# Design review: a minibinder against a Rieske 2Fe-2S domain

The starting design was a 92-residue helical minibinder set against a Rieske 2Fe-2S domain-containing protein from Acidobacteriota. All structures and outcomes here were computed, so they are plausible predictions that no experiment has checked.

Target sequence: MVRVTTLTSLPPGTMIPATIDGKDLVICNDQGTVHAFDGLCPHRNGPLWQGNFVDGRIVCPWHAWEFRCDKGCLDYNSDITLTRYPVVIQGDDVFVDA

Starting binder sequence: QSPYNIDFRPLSKEEALELAVKIVPKLSGGPPSTLSPEKKFAVVQGSLEFQGILKELEEFNEEAEKKGKKPSIEEYFKFLSKKIDEFRKKHQ

Modelled complex:
């Protein structure tokens, strides 16, 4: 597992980019729960880590597809999912196994 | 006052939100959005910023101001739709 950030640096309602072994990820905090996903949008491989985070949705900057941080899927179609990575919180430290 | 770099001057706040609601489906090409108009505006602003369209929008606004014109919602929609289509062609 790799330490990617701190909870202090990832308050609820925010998202940050992370890179682990050359793999780009997004780390989002939805109402106090932290989730980690692969950064490539399943639509056309748009870079989710360059998008924004609006009301618990990860928004792809290419086509504005909206993925739920809490469920790891397209907001309107739960069959279209992001690759999820395990997250462990140790004190203020956020670790991800990608 | 907007916390974003986007400026839909001379549109009112209500007109800017109406425009954002129209632009979201143009960006997505299919998936609907259940976000409020204010949140849809945030989505549009972030997308236009990433696509490099905000500079072109500033120029569009400056040209209209020099001519003493107030672009309508429809004129903004046509302008933005064209720029979004150009971006999509590069990233299909």
């Amino acid at each position: 597992m790799v330490r990617v950030t701190t909870l202090t640096s990832l308050p609820p309602g925010t998202m940050i980019p992370a890179t682990i072994d050359g793999k780009d990820l997004v780390i989002c905090n939805d109402q106090g729960t932290v989730h980690a996903f692969d950064g490539l949008c399943p639509h056309r491989n748009g870079p989710l880590w360059q998008g924004n985070f609006v009301d618990g949705r990860i928004v792809c900057p290419w086509h504005a597809w909206e993925f739920r941080c809490d469920k790891g899927c397209l907001d309107y179609n739960s069959d279209i999912t992001l690759t999820r990575y395990p997250v462990v919180i140790q004190g203020d430290d956020v670790f991800v196994d990608a | 006052q907007s916390p974003y770099n986007i400026d839909f001057r001379p549109l009112s706040k209500e007109e800017a939100l109406e425009l954002a609601v129209k632009i979201v489906p143009k960006l997505s090409g299919g998936p609907p959005s259940t976000l409020s108009p204010e949140k849809k505006f945030a989505v549009v602003q972030g997308s236009l910023e990433f696509q490099g369209i905000l500079k072109e929008l500033e120029e569009f606004n400056e040209e209209a101001e020099k001519k003493g014109k107030k672009p309508s919602i429809e004129e903004y929609f046509k302008f933005l739709s064209k720029k979004i289509d150009e971006f999509r062609k590069k990233h299909q």

At the end of the binder's second helix, Leu27 rested on target Ala64, and Ser28 hydrogen-bonded with target His63 and Trp65. In the following loop, Pro31 and Pro32 lay against target Trp65 and Tyr76, Ser33 and Thr34 bonded to a charged patch formed by target Arg57, Glu66 and Asp75, and Leu35 packed alongside.

The third helix laid Lys39, Ala42 and Val43 across the target's strands near Val54, with Phe50 reaching target Pro61 and Trp62. From the fifth helix, Phe87 and His91 met target Trp62, while Arg88 met target His63.

## H91Y

Replacing binder His91 with tyrosine lowered predicted affinity. The histidine had packed on target Trp62, and the variant could not be placed reliably. A longer aromatic side chain may fit poorly beside that tryptophan.

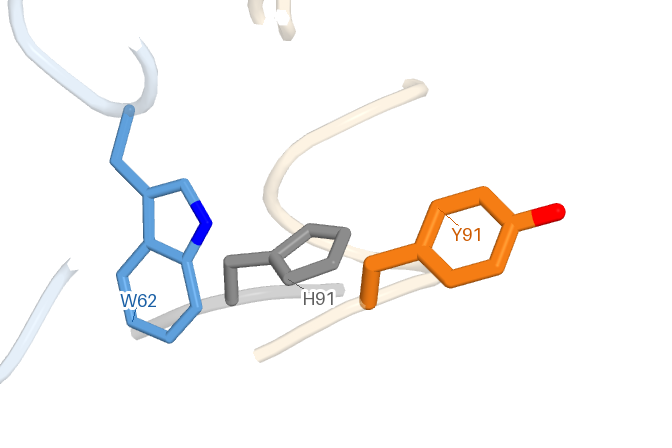
H91Y beside target Trp62, with the variant laid onto the earlier pose and the old side chain in gray, the new one in orange and target residues in blue. Throughout, dashed lines are the polar contacts of just the one model drawn; the discussion ignores those that don't recur across predictions.

## A42P+V43I+F87L

This triple swap was computed to be unfavorable, and its binding mode was uncertain. Binder Ala42 had made a backbone hydrogen bond to target Asn52, Val43 had covered target Val54 and Val59, and Phe87 had met target Trp62. Proline disrupts helices, which makes A42P a suspect, but the effects could not be separated.

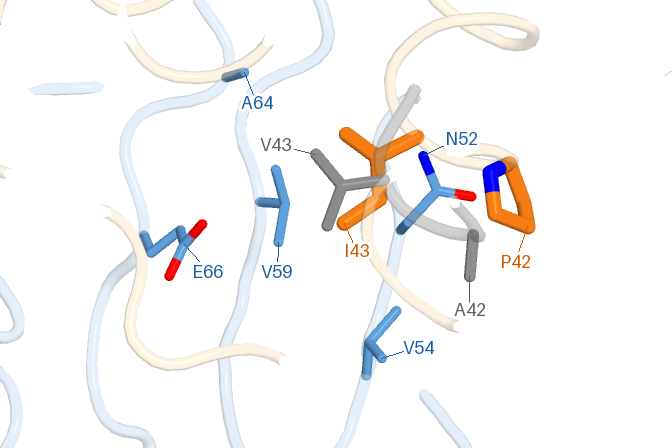
V43I and A42P with target Asn52, Val54, Val59, Ala64 and Glu66.

## S28D+P32W+V43M

The modelled interface deteriorated with these swaps, leaving no dependable pose. They put a charge at binder Ser28, near the backbone of target His63, and added bulk where binder Pro32 met target Tyr76 and binder Val43 met the target's valines. Any of them could have spoiled a close fit.

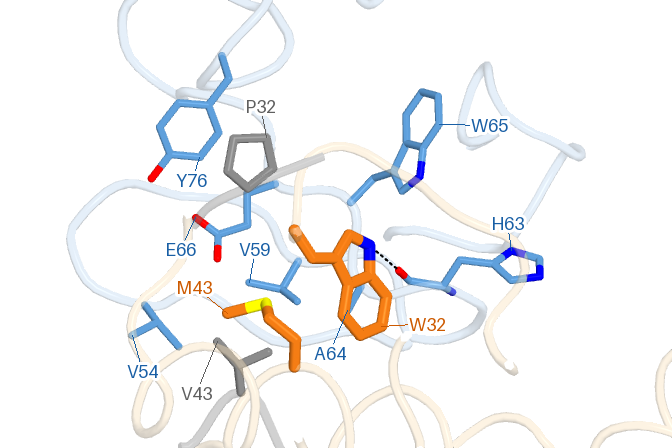
V43M and P32W with target Val54, Val59, Trp65, Glu66 and Tyr76 among the residues drawn.

## P31V

Valine at binder position 31 raised predicted affinity, and this variant became the current lead. Both proline and valine packed on target Trp65, so the contacts alone did not explain the gain. The branched side chain may cover the indole better, or the loop may settle more easily without proline's ring.

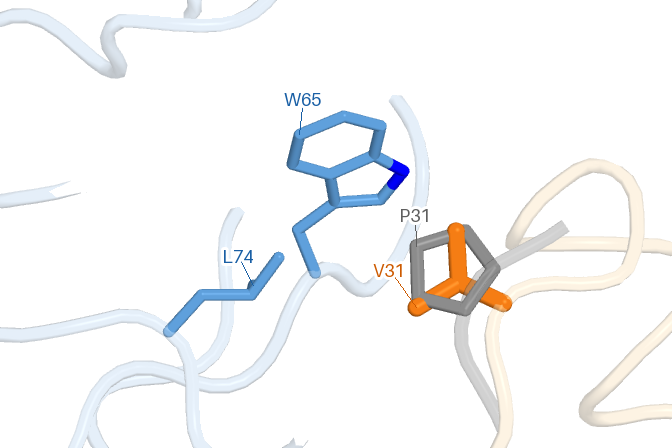
P31V with target Trp65 and Leu74.

## T34S

Trimming binder Thr34 to serine was computed to be unfavorable. Threonine had hydrogen-bonded to target Arg57 and Asp75; serine kept only the Asp75 bond and packed on target Tyr76.

Elsewhere, binder Leu35 moved from target Arg57 toward Val54, binder Ala42 and Val43 lost Val54, and binder Gln51 gained a bond to the backbone of target Trp62. Threonine's methyl group may help aim its hydroxyl at the arginine.

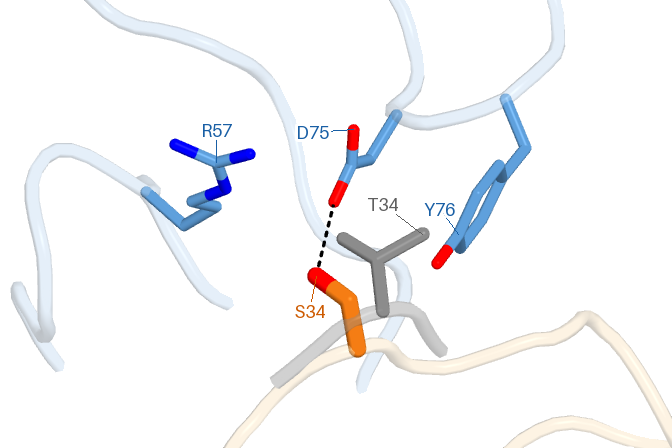
T34S with target Arg57, Asp75 and Tyr76.

## S28V

This swap was predicted to be severely damaging. Binder Ser28 had formed a backbone-to-backbone hydrogen bond with target His63 and a backbone bond to target Trp65, whereas the valine variant had no reliable placement. Such close approach probably leaves little room for a branched side chain.

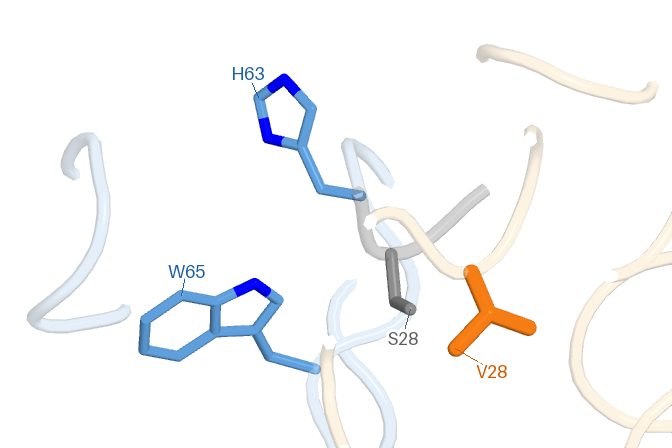
S28V with target His63 and Trp65.

## S33A

Predicted affinity fell sharply when binder Ser33 became alanine. The serine had hydrogen-bonded to target Glu66, and without it the complex was no longer modelled with confidence. Only a hydroxyl was removed, which suggests that this partner for the carboxylate was an important anchor.

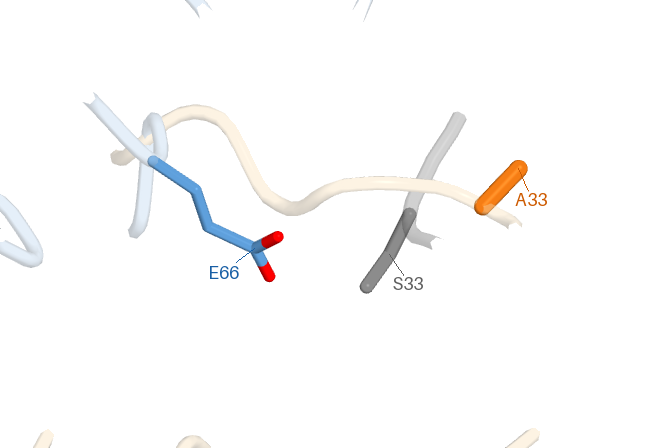
S33A beside target Glu66, with the variant laid onto the earlier pose.

## R88Q

The modelled interface improved greatly with glutamine at binder position 88, and the swap was carried forward. In the current lead, Arg88 had only grazed target His63. Glutamine packed against it, and binder Gln51 gained hydrogen bonds to the backbone of target Pro61 and Trp62. The shorter, neutral side chain may have let the binder sit closer to this target loop.

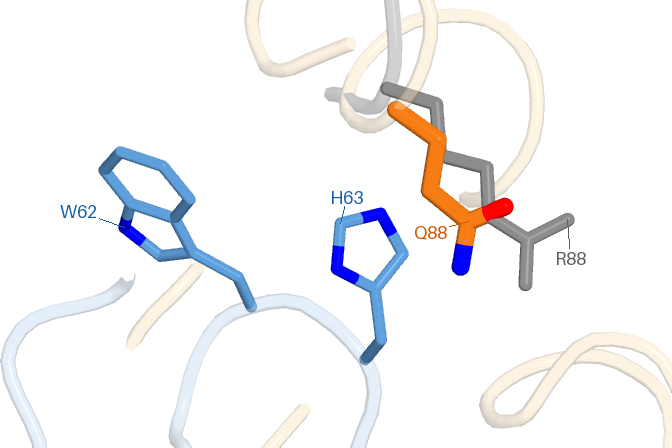
R88Q with target Trp62 and His63.

## G46K

Lysine in place of binder Gly46 gave lower predicted affinity. Glycine had scarcely reached target Asn52, while lysine packed on both Gly51 and Asn52. Binder Lys39 also gained a salt bridge to target Asp55, and binder Phe50 touched target Pro47.

However, binder Thr34 lost its bond to target Asp75, and binder Ala42 and Val43 came off target Val54. The added bulk seemed to shift the third helix, at a cost the new contacts did not repay.

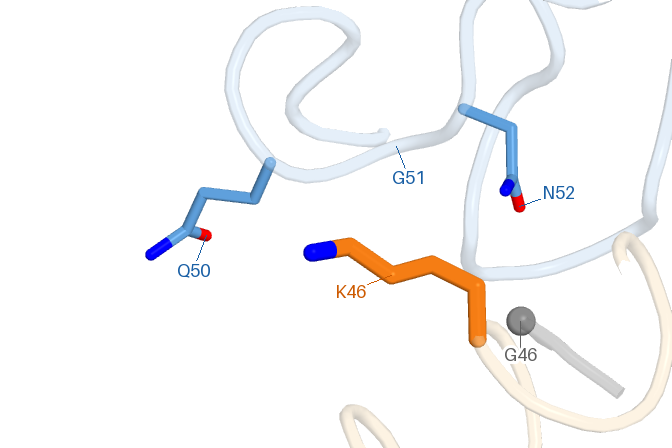
G46K with target Gln50, Gly51 and Asn52.

## P32F

Phenylalanine at binder position 32 was computed to be highly unfavorable. Pro32 had packed on target Tyr76, and although another ring might in principle stack there, no convincing pose emerged. The loop may need proline's compact shape or its restraint on the backbone.

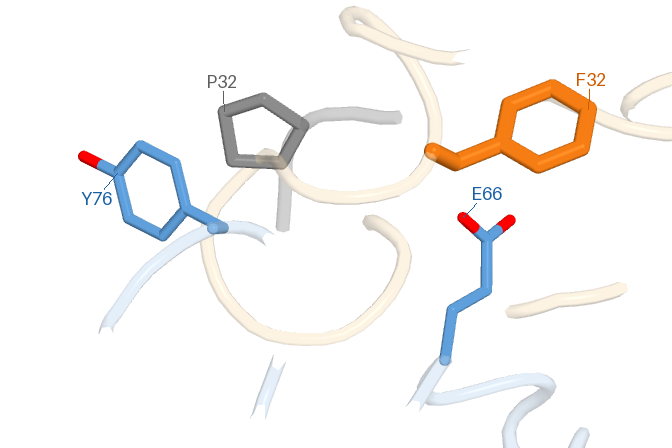
P32F near target Glu66 and Tyr76, with the variant laid onto the earlier pose.

## L27N+K39R+Q88R

Together these swaps gave much lower predicted affinity and an unresolved binding mode. They made binder Leu27 polar where it had met target Ala64, enlarged binder Lys39 beside target Val54 and Asp55, and restored arginine opposite target His63. The reversal at position 88 probably contributed, given the earlier result there, but the other swaps were not isolated.

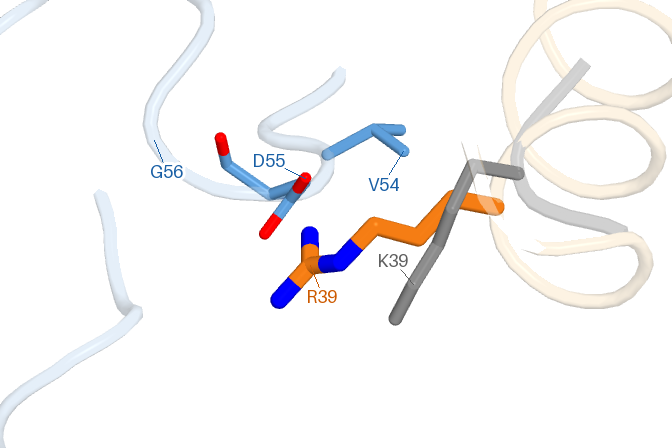
K39R near target Val54, Asp55 and Gly56, with the variant laid onto the earlier pose.

## P32D

The modelled interface deteriorated badly with aspartate at binder position 32, and the pose became uncertain. Aspartate offered little nonpolar surface for target Tyr76 and brought a negative charge near target Glu66 and Asp75. Since phenylalanine also fared poorly, the loss of proline itself is the simplest shared explanation.

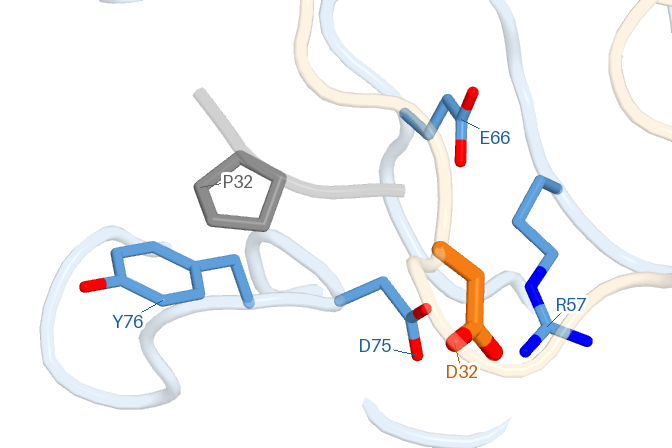
P32D near target Arg57, Glu66, Asp75 and Tyr76, with the variant laid onto the earlier pose.

## L27A+T34I+F50L

This combination was predicted to be very damaging and could not be positioned with confidence. It shortened binder Leu27 against target Ala64, removed the binder Thr34 hydroxyl from target Arg57 and Asp75, and replaced the binder ring lying on target Gln50, Pro61 and Trp62. With several contact regions disturbed, no single cause could be assigned.

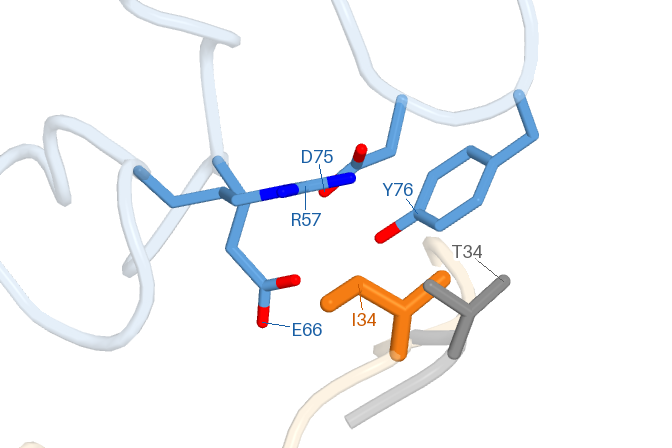
T34I with target Arg57, Glu66, Asp75 and Tyr76.

## F87I

Predicted affinity was far lower with isoleucine at binder position 87. Phenylalanine had packed on target Trp62, but isoleucine held no consistent contact with the target. A new bond from binder Ser47 to the backbone of target Pro61 did not compensate. The tryptophan apparently favored the reach and flat face of the phenyl ring.

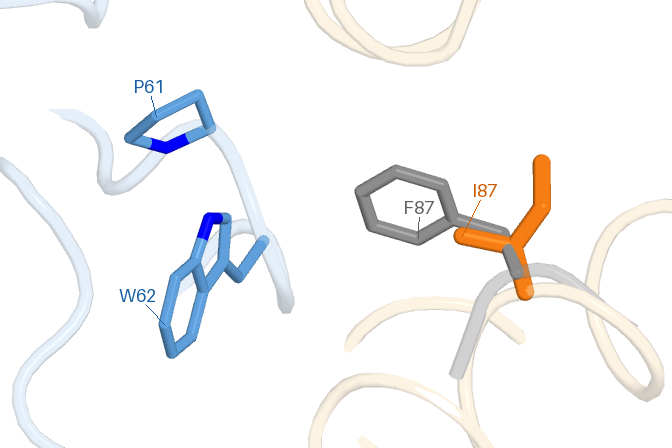
F87I with target Pro61 and Trp62.

## K39M+F50Q+F87Y

These swaps were computed to be strongly unfavorable, with no trustworthy pose. Binder position 39 lost its positive charge beside target Asp55, and both binder phenylalanines on target Trp62 changed, one to an amide and the other to a phenol. The result did not show which change mattered.

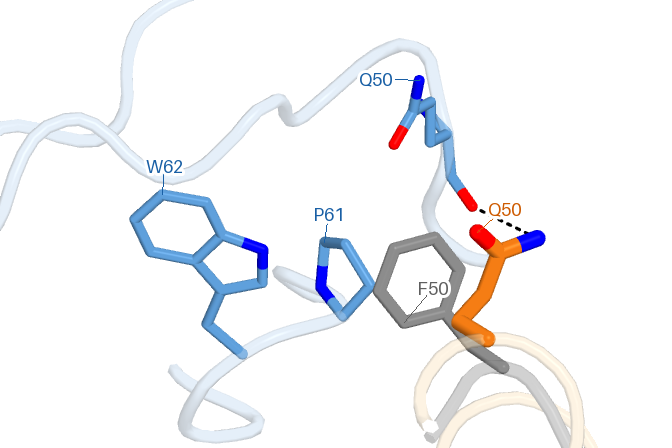
F50Q with target Gln50, Pro61 and Trp62.

## Q88T

Threonine at binder position 88 was predicted to do major damage. Glutamine had packed on target His63, and the variant lacked a well-defined placement. Threonine may be too short to reach, and its branching suits helices poorly. Taken with the arginine result, this pointed to an unbranched side chain of intermediate length.

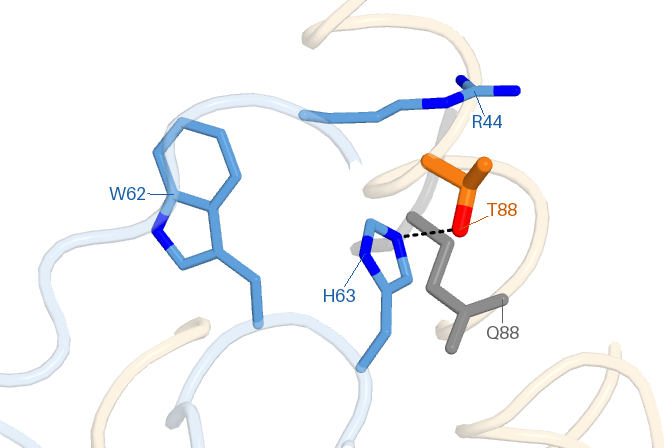
Q88T with target Arg44, Trp62 and His63.

## S28H+F50L+H91W

The modelled interface was much poorer for this variant, whose pose could not be established. Histidine added bulk at binder position 28, beside target His63 and Trp65, while the other swaps reshaped the binder's contacts with target Trp62. Larger residues had already been unfavorable singly at positions 28 and 91, so crowding was plausible but unproven.

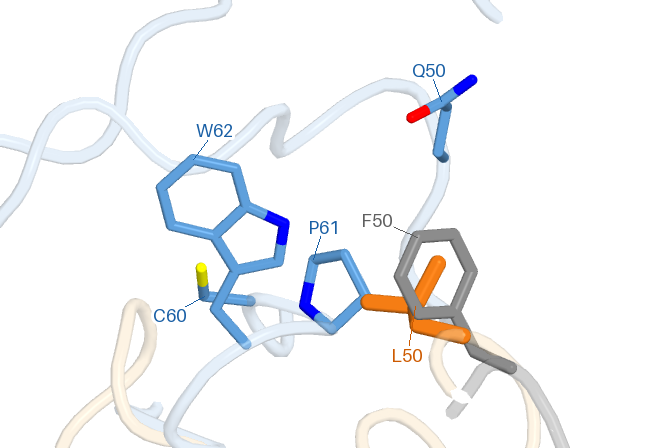
F50L near target Gln50, Cys60, Pro61 and Trp62, with the variant laid onto the earlier pose.

## L27M+G46K+F50Q

Predicted affinity was higher with this combination, which became the current lead. Binder Met27 kept leucine's contact with target Ala64 and added His63. Binder Lys46 packed on target Gln50, Gly51 and Asn52. The binder's new Gln50 stayed against target Gln50 and Pro61 but gave up Trp62.

Binder Lys39 formed a salt bridge with target Asp55, binder Ser47 bonded to the backbone of target Pro61, and binder Leu35 reached target Val54. As with G46K alone, binder Thr34 lost target Asp75, and binder Ala42 and Val43 lost Val54.

G46K had been unfavorable by itself, and F50Q had appeared in an unfavorable combination. The slimmer residue at position 50 may have accommodated the lysine, or methionine may have supplied the gain. The credit belongs to the set.

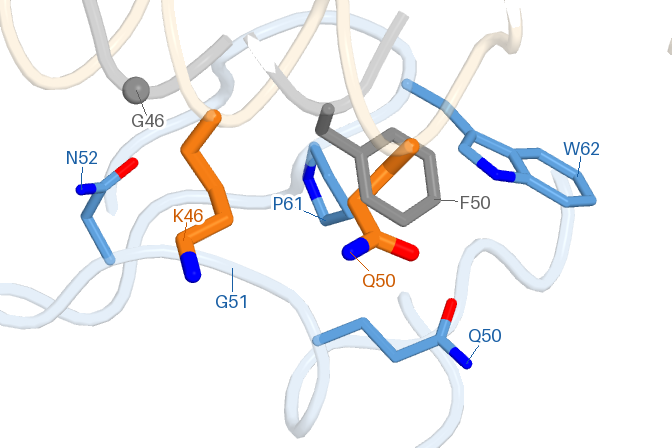
F50Q and G46K with target Gln50, Gly51, Asn52, Pro61 and Trp62.

## V31A

Shrinking binder Val31 to alanine was computed to be unfavorable. Valine by then touched both target Trp65 and Tyr76, and alanine kept only Tyr76. Binder Ser28 also lost its bond to Trp65 and binder Leu35 left target Arg57, while binder Val43 picked up target Asn52. Covering the tryptophan probably helped steady the neighboring loop.

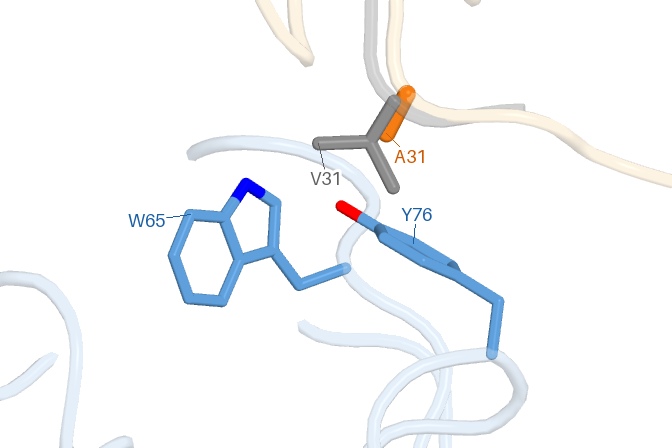
V31A with target Trp65 and Tyr76.

## The final design

The best design overall carried L27M+P31V+G46K+F50Q+R88Q. Its predicted affinity was far higher than that of the start, and its interface was modelled with confidence.

Final binder sequence: QSPYNIDFRPLSKEEALELAVKIVPKMSGGVPSTLSPEKKFAVVQKSLEQQGILKELEEFNEEAEKKGKKPSIEEYFKFLSKKIDEFQKKHQ

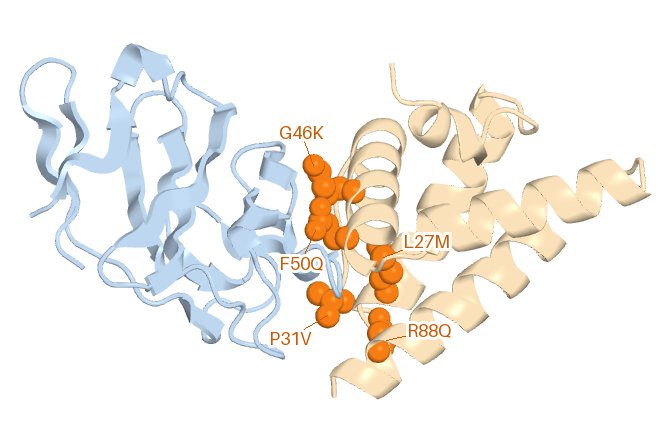
The whole final complex, with the target in pale blue, the binder in pale orange and the side chains that differ from the start as orange spheres.

## What this target wants from a binder

Around target Trp62 and His63, the predictions favored binder Phe87 and His91 against the tryptophan and a neutral, medium-length Gln88 against the histidine. Binder Ser47 and Gln51 supplied hydrogen bonds to the nearby target backbone, though neither was varied.

Along target Trp65, Glu66, Arg57 and Tyr76, they favored a closely fitted binder segment: small Ser28, nonpolar Val31, rigid Pro32, and the hydroxyls of Ser33 and Thr34. Binder Met27, Lys46 and Gln50 were favored as a group, accompanied by a salt bridge from binder Lys39 to target Asp55.

The predictions argued against enlarging binder positions 28 and 91, replacing Pro32, removing the Ser33 hydroxyl, trimming Val31 or Thr34, losing the ring at position 87, and placing arginine or threonine at position 88. Extra contacts alone did not ensure a predicted gain, and Lys46 was favored only in the company of other swaps.